Designing an antibody Fv against an (S)-ureidoglycine aminohydrolase cupin domain

The binder covers an extended loop near the target's N-terminus and a neighbouring patch of strands rich in hydrophobic side chains. The target is an (S)-ureidoglycine aminohydrolase cupin domain-containing protein from Pseudomonadota.

Target sequence: MTIQKFADVTTAELPSLDLPGIDALMKDFATQGTSGAPITFGMFRMSSGEPLAYDYEFDEYKLVLEGEIDVKDESGTTTTFTTGDVIQFAKGDKVVFSSASTGLAFYVAQR

Starting Fv: VH: EVQLVESGGGLVQPGGSLRLSCAASGYTFTSYGMHWVRQAPGKGLEWVARVEPSSGSASYNQKFKGRFTLSVDNSKNTAYLQMNSLRAEDTAVYYCARGTHDWWGQGTLVTVSS VL: DIQMTQSPSSLSASVGDRVTITCRSSQSVTAGHMFHQLHWYQQKPGKAPKLLIYTVKYLLSGVPSRFSGSGSGTDFTLTISSLQPEDFATYFCSQKYDNISTFGQGTKVEIK

A model of the two together, with the target as the first chain:
Amino acid sequence: MTIQKFADVTTAELPSLDLPGIDALMKDFATQGTSGAPITFGMFRMSSGEPLAYDYEFDEYKLVLEGEIDVKDESGTTTTFTTGDVIQFAKGDKVVFSSASTGLAFYVAQR
Amino acid sequence: EVQLVESGGGLVQPGGSLRLSCAASGYTFTSYGMHWVRQAPGKGLEWVARVEPSSGSASYNQKFKGRFTLSVDNSKNTAYLQMNSLRAEDTAVYYCARGTHDWWGQGTLVTVSS
Amino acid sequence: DIQMTQSPSSLSASVGDRVTITCRSSQSVTAGHMFHQLHWYQQKPGKAPKLLIYTVKYLLSGVPSRFSGSGSGTDFTLTISSLQPEDFATYFCSQKYDNISTFGQGTKVEIK
């Protein structure tokens, strides 16, 4: 068990999710654990374009580091998250991501 | 409208080399990865490689390790597949495809035969 | 390496039939993993493949609603609720994980 540094993650280039019309970039940087409770951190950028629908099968937090990310829940309510805001997602949540411009988030997920 | 045009296919002897090109237009080239997928006559689809245009970072099917190299020229919106040490089993139609994989080119035929 | 196995390899059906094609991954793929993308393609003879369904269940714009996708974990299904003459084709699933893609071997659908 050692302390490990992951340098410059907030400025790292992120690969495209490659989804039709959706301008979203994402990279998992590391996963700890291999049992029933793994934890993964990474970076996610959502930009304007077609919205990204997503069904959570795990718990996750996103911290918005810059810009804005919109999240629409199953009720149809859209909430905008900006720098410093944290978004909580639970297993079973069905959401739609979008942005009027672009937003960057750090995330930690149980997966 | 999105357009992907492959070129550079042809007949080559075993051990030879070819460079395939995929010229893209109608979208922001750096917004999507570019993939190469091949299909041997009468066979299924086989993924070859993906490049992230903004960074130039590429991922490869390990089956082709060391023989194929994928690169991009962002000033020309073009991806290149350099194929070396070609073998008869590399005979296939080679497609470029944007992202996963909502637009495909028409394919370019590579035939490797004595 | 992830392997994708489709079943059946081929089938014959009549216009109007409900057709089900399955795809099994050697490694768990869920809709909840943004890096783990499961997609369905249609390919007609002499043509490039075309995307039908992305990320398990979402229809690409312009794809008829008789096509649907479902599944989780390692098992995924493409369903054609009422087969039409233009649906004669070979269908492929694929999975993208960590920027590496893997295709299933394909399922040929023939009109009886």

All structures and outcomes here come from computation, not measurement. Binder residues carry H: or L: for the heavy or light chain, numbered sequentially along each, while target residues have no prefix. Each trial mutates the baseline, the best design so far, and is compared with it.

Trial 1. H:Gly33His with L:Tyr58Phe ranks far lower. The histidine rests against Asp18 but loses glycine's backbone hydrogen bond to it, and H:Arg50 loses its Asp18 salt bridge and Ser16 hydrogen bond. L:Phe58 still meets Ala53, so crowding around Asp18 seems the likelier cause.

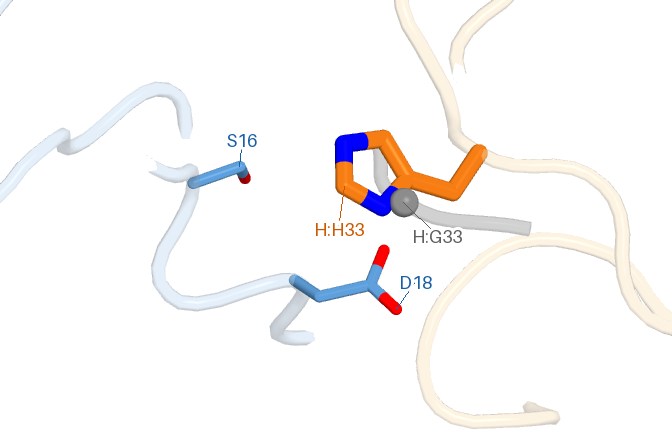
H:Gly33His near Ser16 and Asp18, with the old side chain gray, the new one orange and target residues blue. Only one of the repeated predictions is pictured each time, with dashes for its possible hydrogen bonds; the discussion ignores those that don't recur across predictions.

Trial 2. L:Met34Phe with L:Phe35Lys leaves predicted binding about the same, and the baseline stays. In CDR-L1, methionine reaches Leu17, Met26, Phe44, Leu52, Tyr54 and Phe97; the stiffer ring misses both phenylalanines. L:Lys35 trades Met26 contact for a salt bridge with Asp28, perhaps compensating.

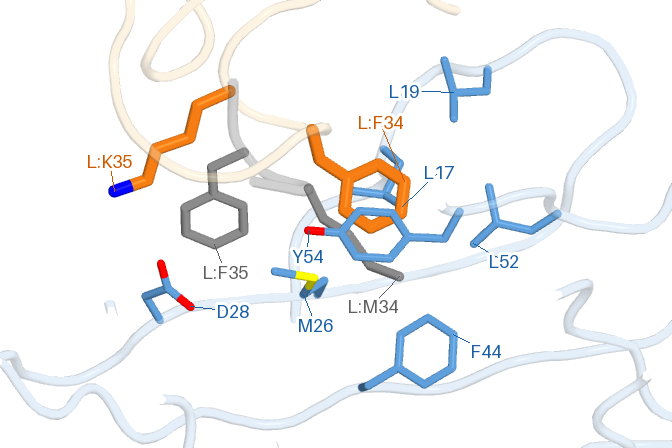
L:Met34Phe and L:Phe35Lys among Leu17, Met26, Asp28, Phe44, Leu52 and Tyr54.

Trial 3. H:Arg50Lys, L:Gly32Tyr, L:Phe35Tyr and L:Tyr54Gln together rank far lower. The model cannot place this variant reliably. The mutations alter contacts with Asp18, Met26 and Pro20 at once, so none can be singled out.

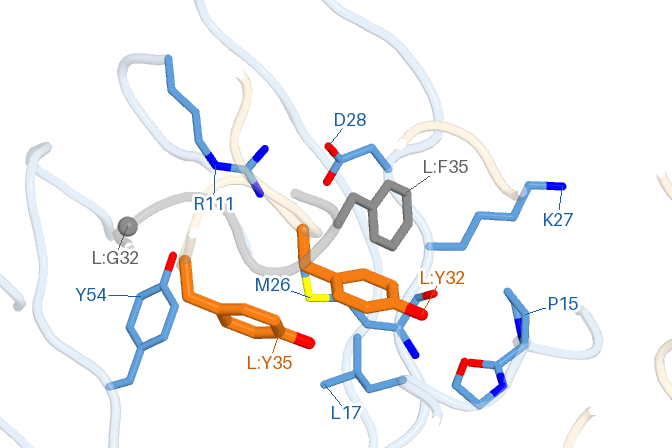
L:Phe35Tyr and L:Gly32Tyr laid onto the baseline pose, near Met26, Tyr54 and Arg111.

Trial 4. H:Arg50Lys with L:Leu60Asp is expected to reduce affinity greatly. Again, no dependable complex emerges. Lysine keeps the charge but may not span Ser16 and Asp18 as arginine's broad tip does, while aspartate replaces a hydrophobic partner of Pro20 with a charge.

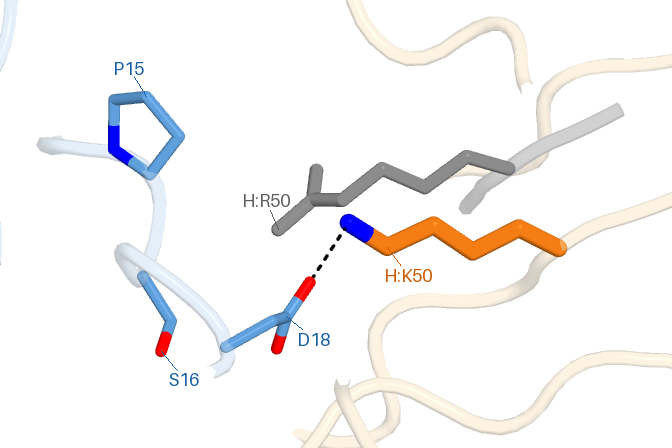
H:Arg50Lys beside Pro15, Ser16 and Asp18.

Trial 5. L:Thr30Asp with L:Phe35Val ranks about level, and neither is kept. Valine maintains the Met26 contact, suggesting that a ring is unnecessary there. L:Asp30 brings a like charge close to Glu57, possibly offset by a new hydrogen bond from L:His33 to Arg111.

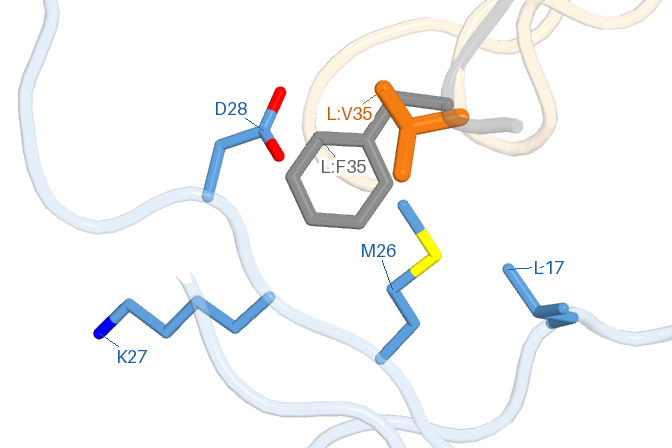
L:Phe35Val near Leu17, Met26 and Asp28.

Trial 6. L:Phe35Arg with L:Tyr54Phe gives stronger predicted binding, and both enter the baseline. Where phenylalanine simply leaned on Met26, arginine lies along Pro15, Leu17 and Met26 and hydrogen-bonds to the backbones of Pro15, Ser16 and Met26. Its length and multiple hydrogen-bond donors probably help, though the framework mutation, which preserves Pro20 contact, may contribute.

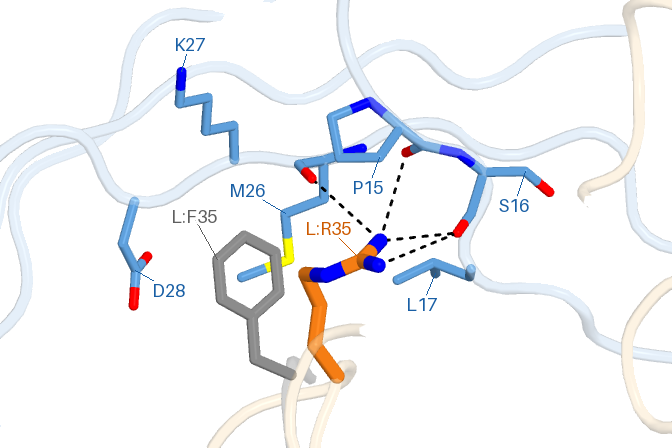
L:Phe35Arg with Pro15, Ser16, Leu17 and Met26.

Trial 7. With H:Gly99Asp and L:Thr55Leu, predicted binding is much weaker. Glycine in CDR-H3 only grazes Asp18, whereas aspartate presses a like charge against it, a plausible source of crowding and repulsion. H:Glu52 also loses contact with Pro15, while L:Leu55 meets Leu19 as threonine did.

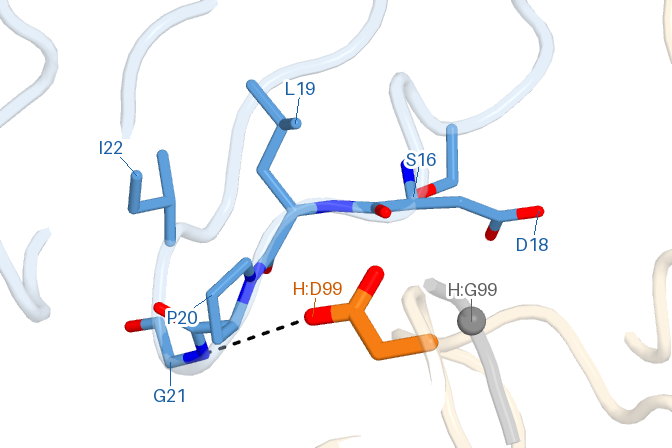
H:Gly99Asp beside Asp18, Leu19 and Pro20.

Trial 8. L:His39Tyr with L:Phe54Leu ranks far lower. The variant has no trustworthy placement. A larger ring may not fit where histidine brushes Leu19, or leucine may support Pro20 less well than phenylalanine, but the effects cannot be separated.

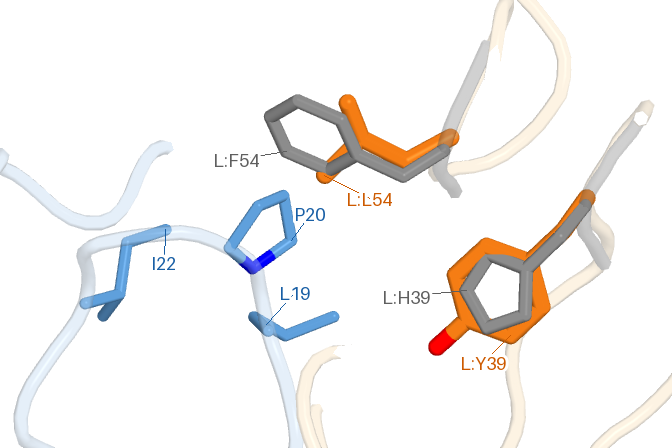
L:Phe54Leu and L:His39Tyr laid onto the baseline pose, near Leu19, Pro20 and Ile22.

Trial 9. H:Ser55Thr with L:Lys57Ala is expected to reduce affinity. Threonine keeps serine's contact with Glu13, but alanine gives up the salt bridge to Asp55. That pairing in CDR-L2 therefore seems useful, despite the like charge of Lys94 nearby.

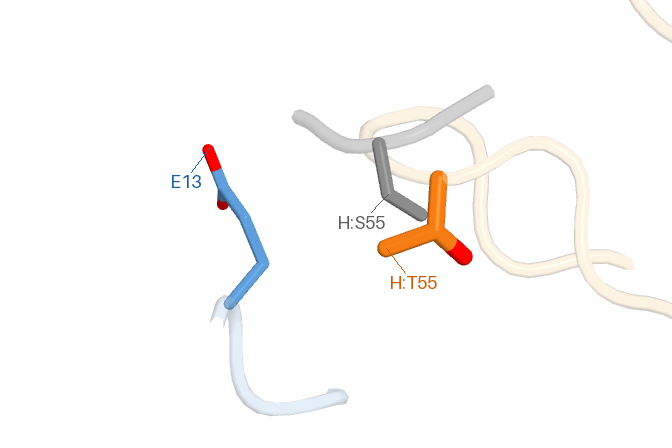
H:Ser55Thr next to Glu13.

Trial 10. L:Gly32Trp with L:His33Ser ranks higher, and the pair is carried forward. L:Trp32 retains glycine's backbone hydrogen bond to Tyr54 and adds one to Glu57, while serine touches Arg111 as histidine did. Since the new bond uses the binder's backbone, the gain may reflect a better-seated CDR-L1.

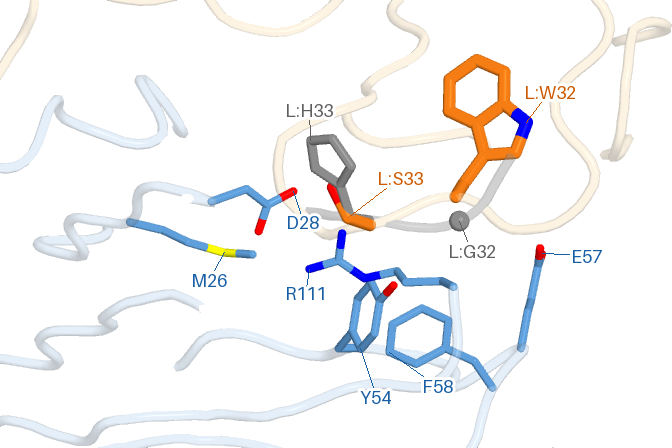
L:Gly32Trp and L:His33Ser near Tyr54, Glu57, Phe58 and Arg111.

Trial 11. Predicted binding is weaker with L:Arg35Val and L:Phe54Tyr. Both positions keep their partners, Met26 and Pro20 respectively, so the contacts explain little. The result agrees with trial 6 without revealing which position matters more.

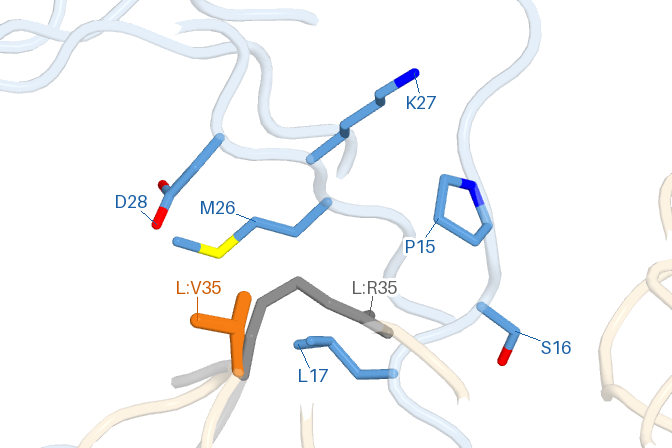
L:Arg35Val near Pro15, Ser16, Leu17 and Met26.

Trial 12. H:Gly33Val, H:Arg50Phe, L:Thr30Leu and L:Tyr58Leu together rank far lower. The binder shifts, and H:33, H:35 and H:50 all lose their polar bonds to Asp18; phenylalanine can supply neither arginine's charge nor its hydrogen bonds. L:Leu30 settles against Glu57, while L:Leu58 draws back from Ala53. Disruption around Asp18 is probably the main cost.

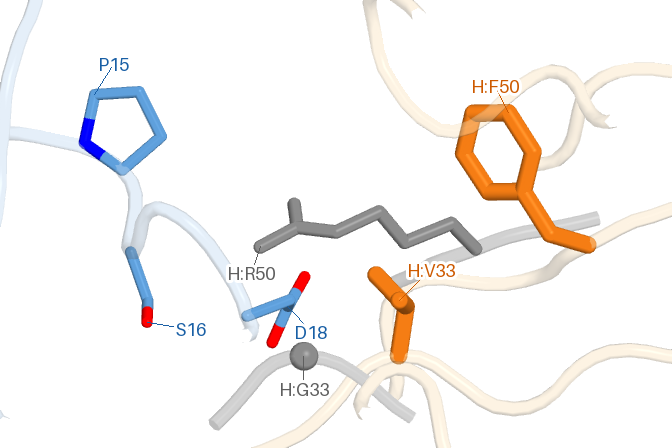
H:Arg50Phe and H:Gly33Val around Pro15, Ser16 and Asp18.

Trial 13. H:Thr100Val, L:Val56Ile, L:Lys96Glu and L:Asn99Thr are together expected to enhance affinity, and all join the baseline. H:Val100 keeps the backbone hydrogen bond with Asp18 and, with a methyl replacing the hydroxyl, nestles against Asp18 and Leu19. None of the new light-chain residues holds a steady target contact, so L:Lys96's bonds to Asp18 and Leu17 appear dispensable here. Valine's fit may explain the gain, though it is never tested alone.

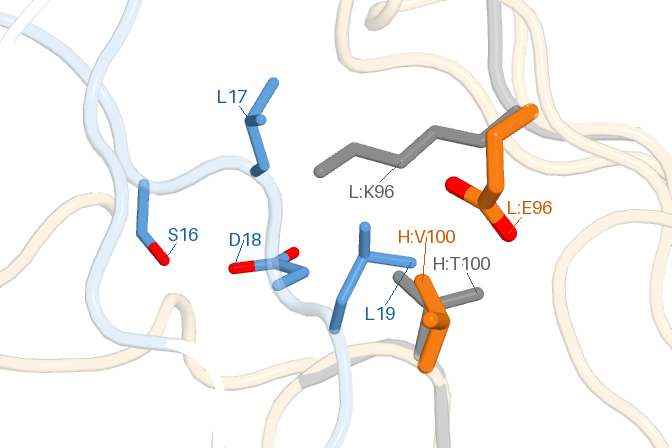
H:Thr100Val and L:Lys96Glu near Leu17, Asp18 and Leu19.

Trial 14. H:Gly99Leu with L:Gln37Asn makes predicted binding much weaker. The shorter asparagine loses glutamine's hydrogen bond to the Leu17 backbone and only skims Leu19. Leucine finds no lasting partner, and CDR-H1 loses hydrogen bonds to Ser16 and Gly21. Alongside trial 7, this suggests little room at H:99, whatever the charge.

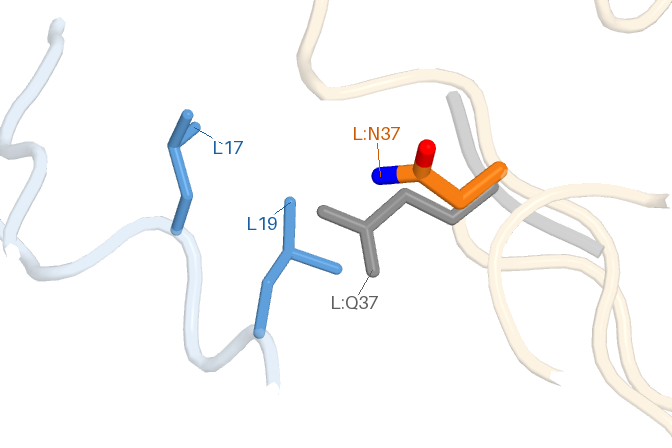
L:Gln37Asn beside Leu17 and Leu19.

Trial 15. H:Gly33Pro with L:Thr55Tyr ranks far lower. No convincing complex is predicted. Proline lacks the backbone NH that glycine can offer Asp18, and tyrosine adds bulk near Leu19; either could upset the fit.

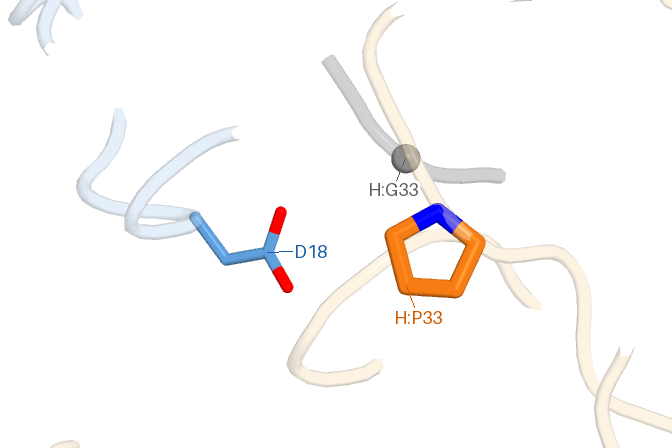
H:Gly33Pro next to Asp18.

Trial 16. L:Trp32Arg with L:Phe54Val is expected to reduce affinity. The backbone hydrogen bonds to Tyr54 and Glu57 disappear, leaving arginine in only glancing contact with Tyr54, Phe58 and Arg111. Valine still reaches Pro20, so the lost bonds are the more visible explanation.

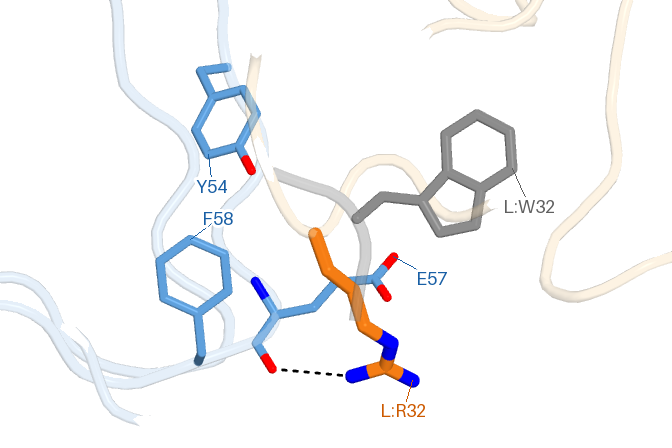
L:Trp32Arg near Tyr54, Glu57 and Phe58.

The best design combines the mutations of trials 6, 10 and 13. It ranks far higher than the start, and its interface is predicted with confidence.

Final Fv: VH: EVQLVESGGGLVQPGGSLRLSCAASGYTFTSYGMHWVRQAPGKGLEWVARVEPSSGSASYNQKFKGRFTLSVDNSKNTAYLQMNSLRAEDTAVYYCARGVHDWWGQGTLVTVSS VL: DIQMTQSPSSLSASVGDRVTITCRSSQSVTAWSMRHQLHWYQQKPGKAPKLLIFTIKYLLSGVPSRFSGSGSGTDFTLTISSLQPEDFATYFCSQEYDTISTFGQGTKVEIK

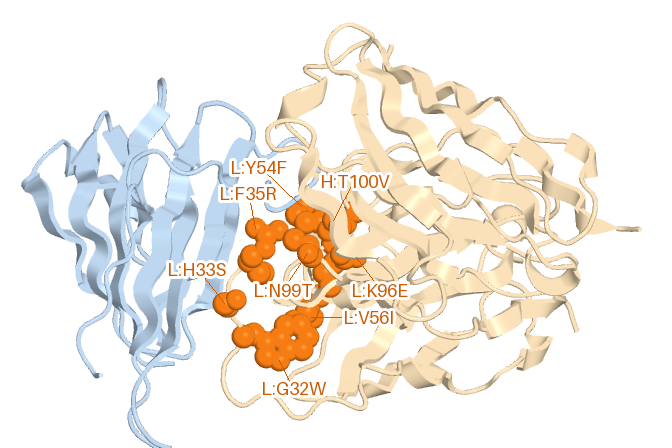
The final complex, with the target pale blue, the binder pale orange and side chains that differ from the start as orange spheres.

The predictions favor a binder that closely surrounds the target's Glu13–Ile22 loop. Asp18 is central, held by the backbone of H:Gly33, a hydrogen bond from H:His35, the charge of H:Arg50 and a compact, nonpolar H:Val100. The loop's backbone suits long hydrogen-bond donors such as L:Arg35 and L:Gln37, while Pro20 suits hydrophobic neighbours such as L:Phe54 and L:Leu60.

On the strands, the favored design places L:Met34 in the hydrophobic patch, although a variant with phenylalanine there ranks similarly. It also has L:Trp32 against Tyr54 and Glu57, and a positive L:Lys57 opposite Asp55. Because mutations always come in groups, these individual preferences remain inferences. The clearest changes to avoid are adding side chains at H:Gly33 or H:Gly99 and replacing H:Arg50, even with lysine: every variant that does so has much weaker predicted binding.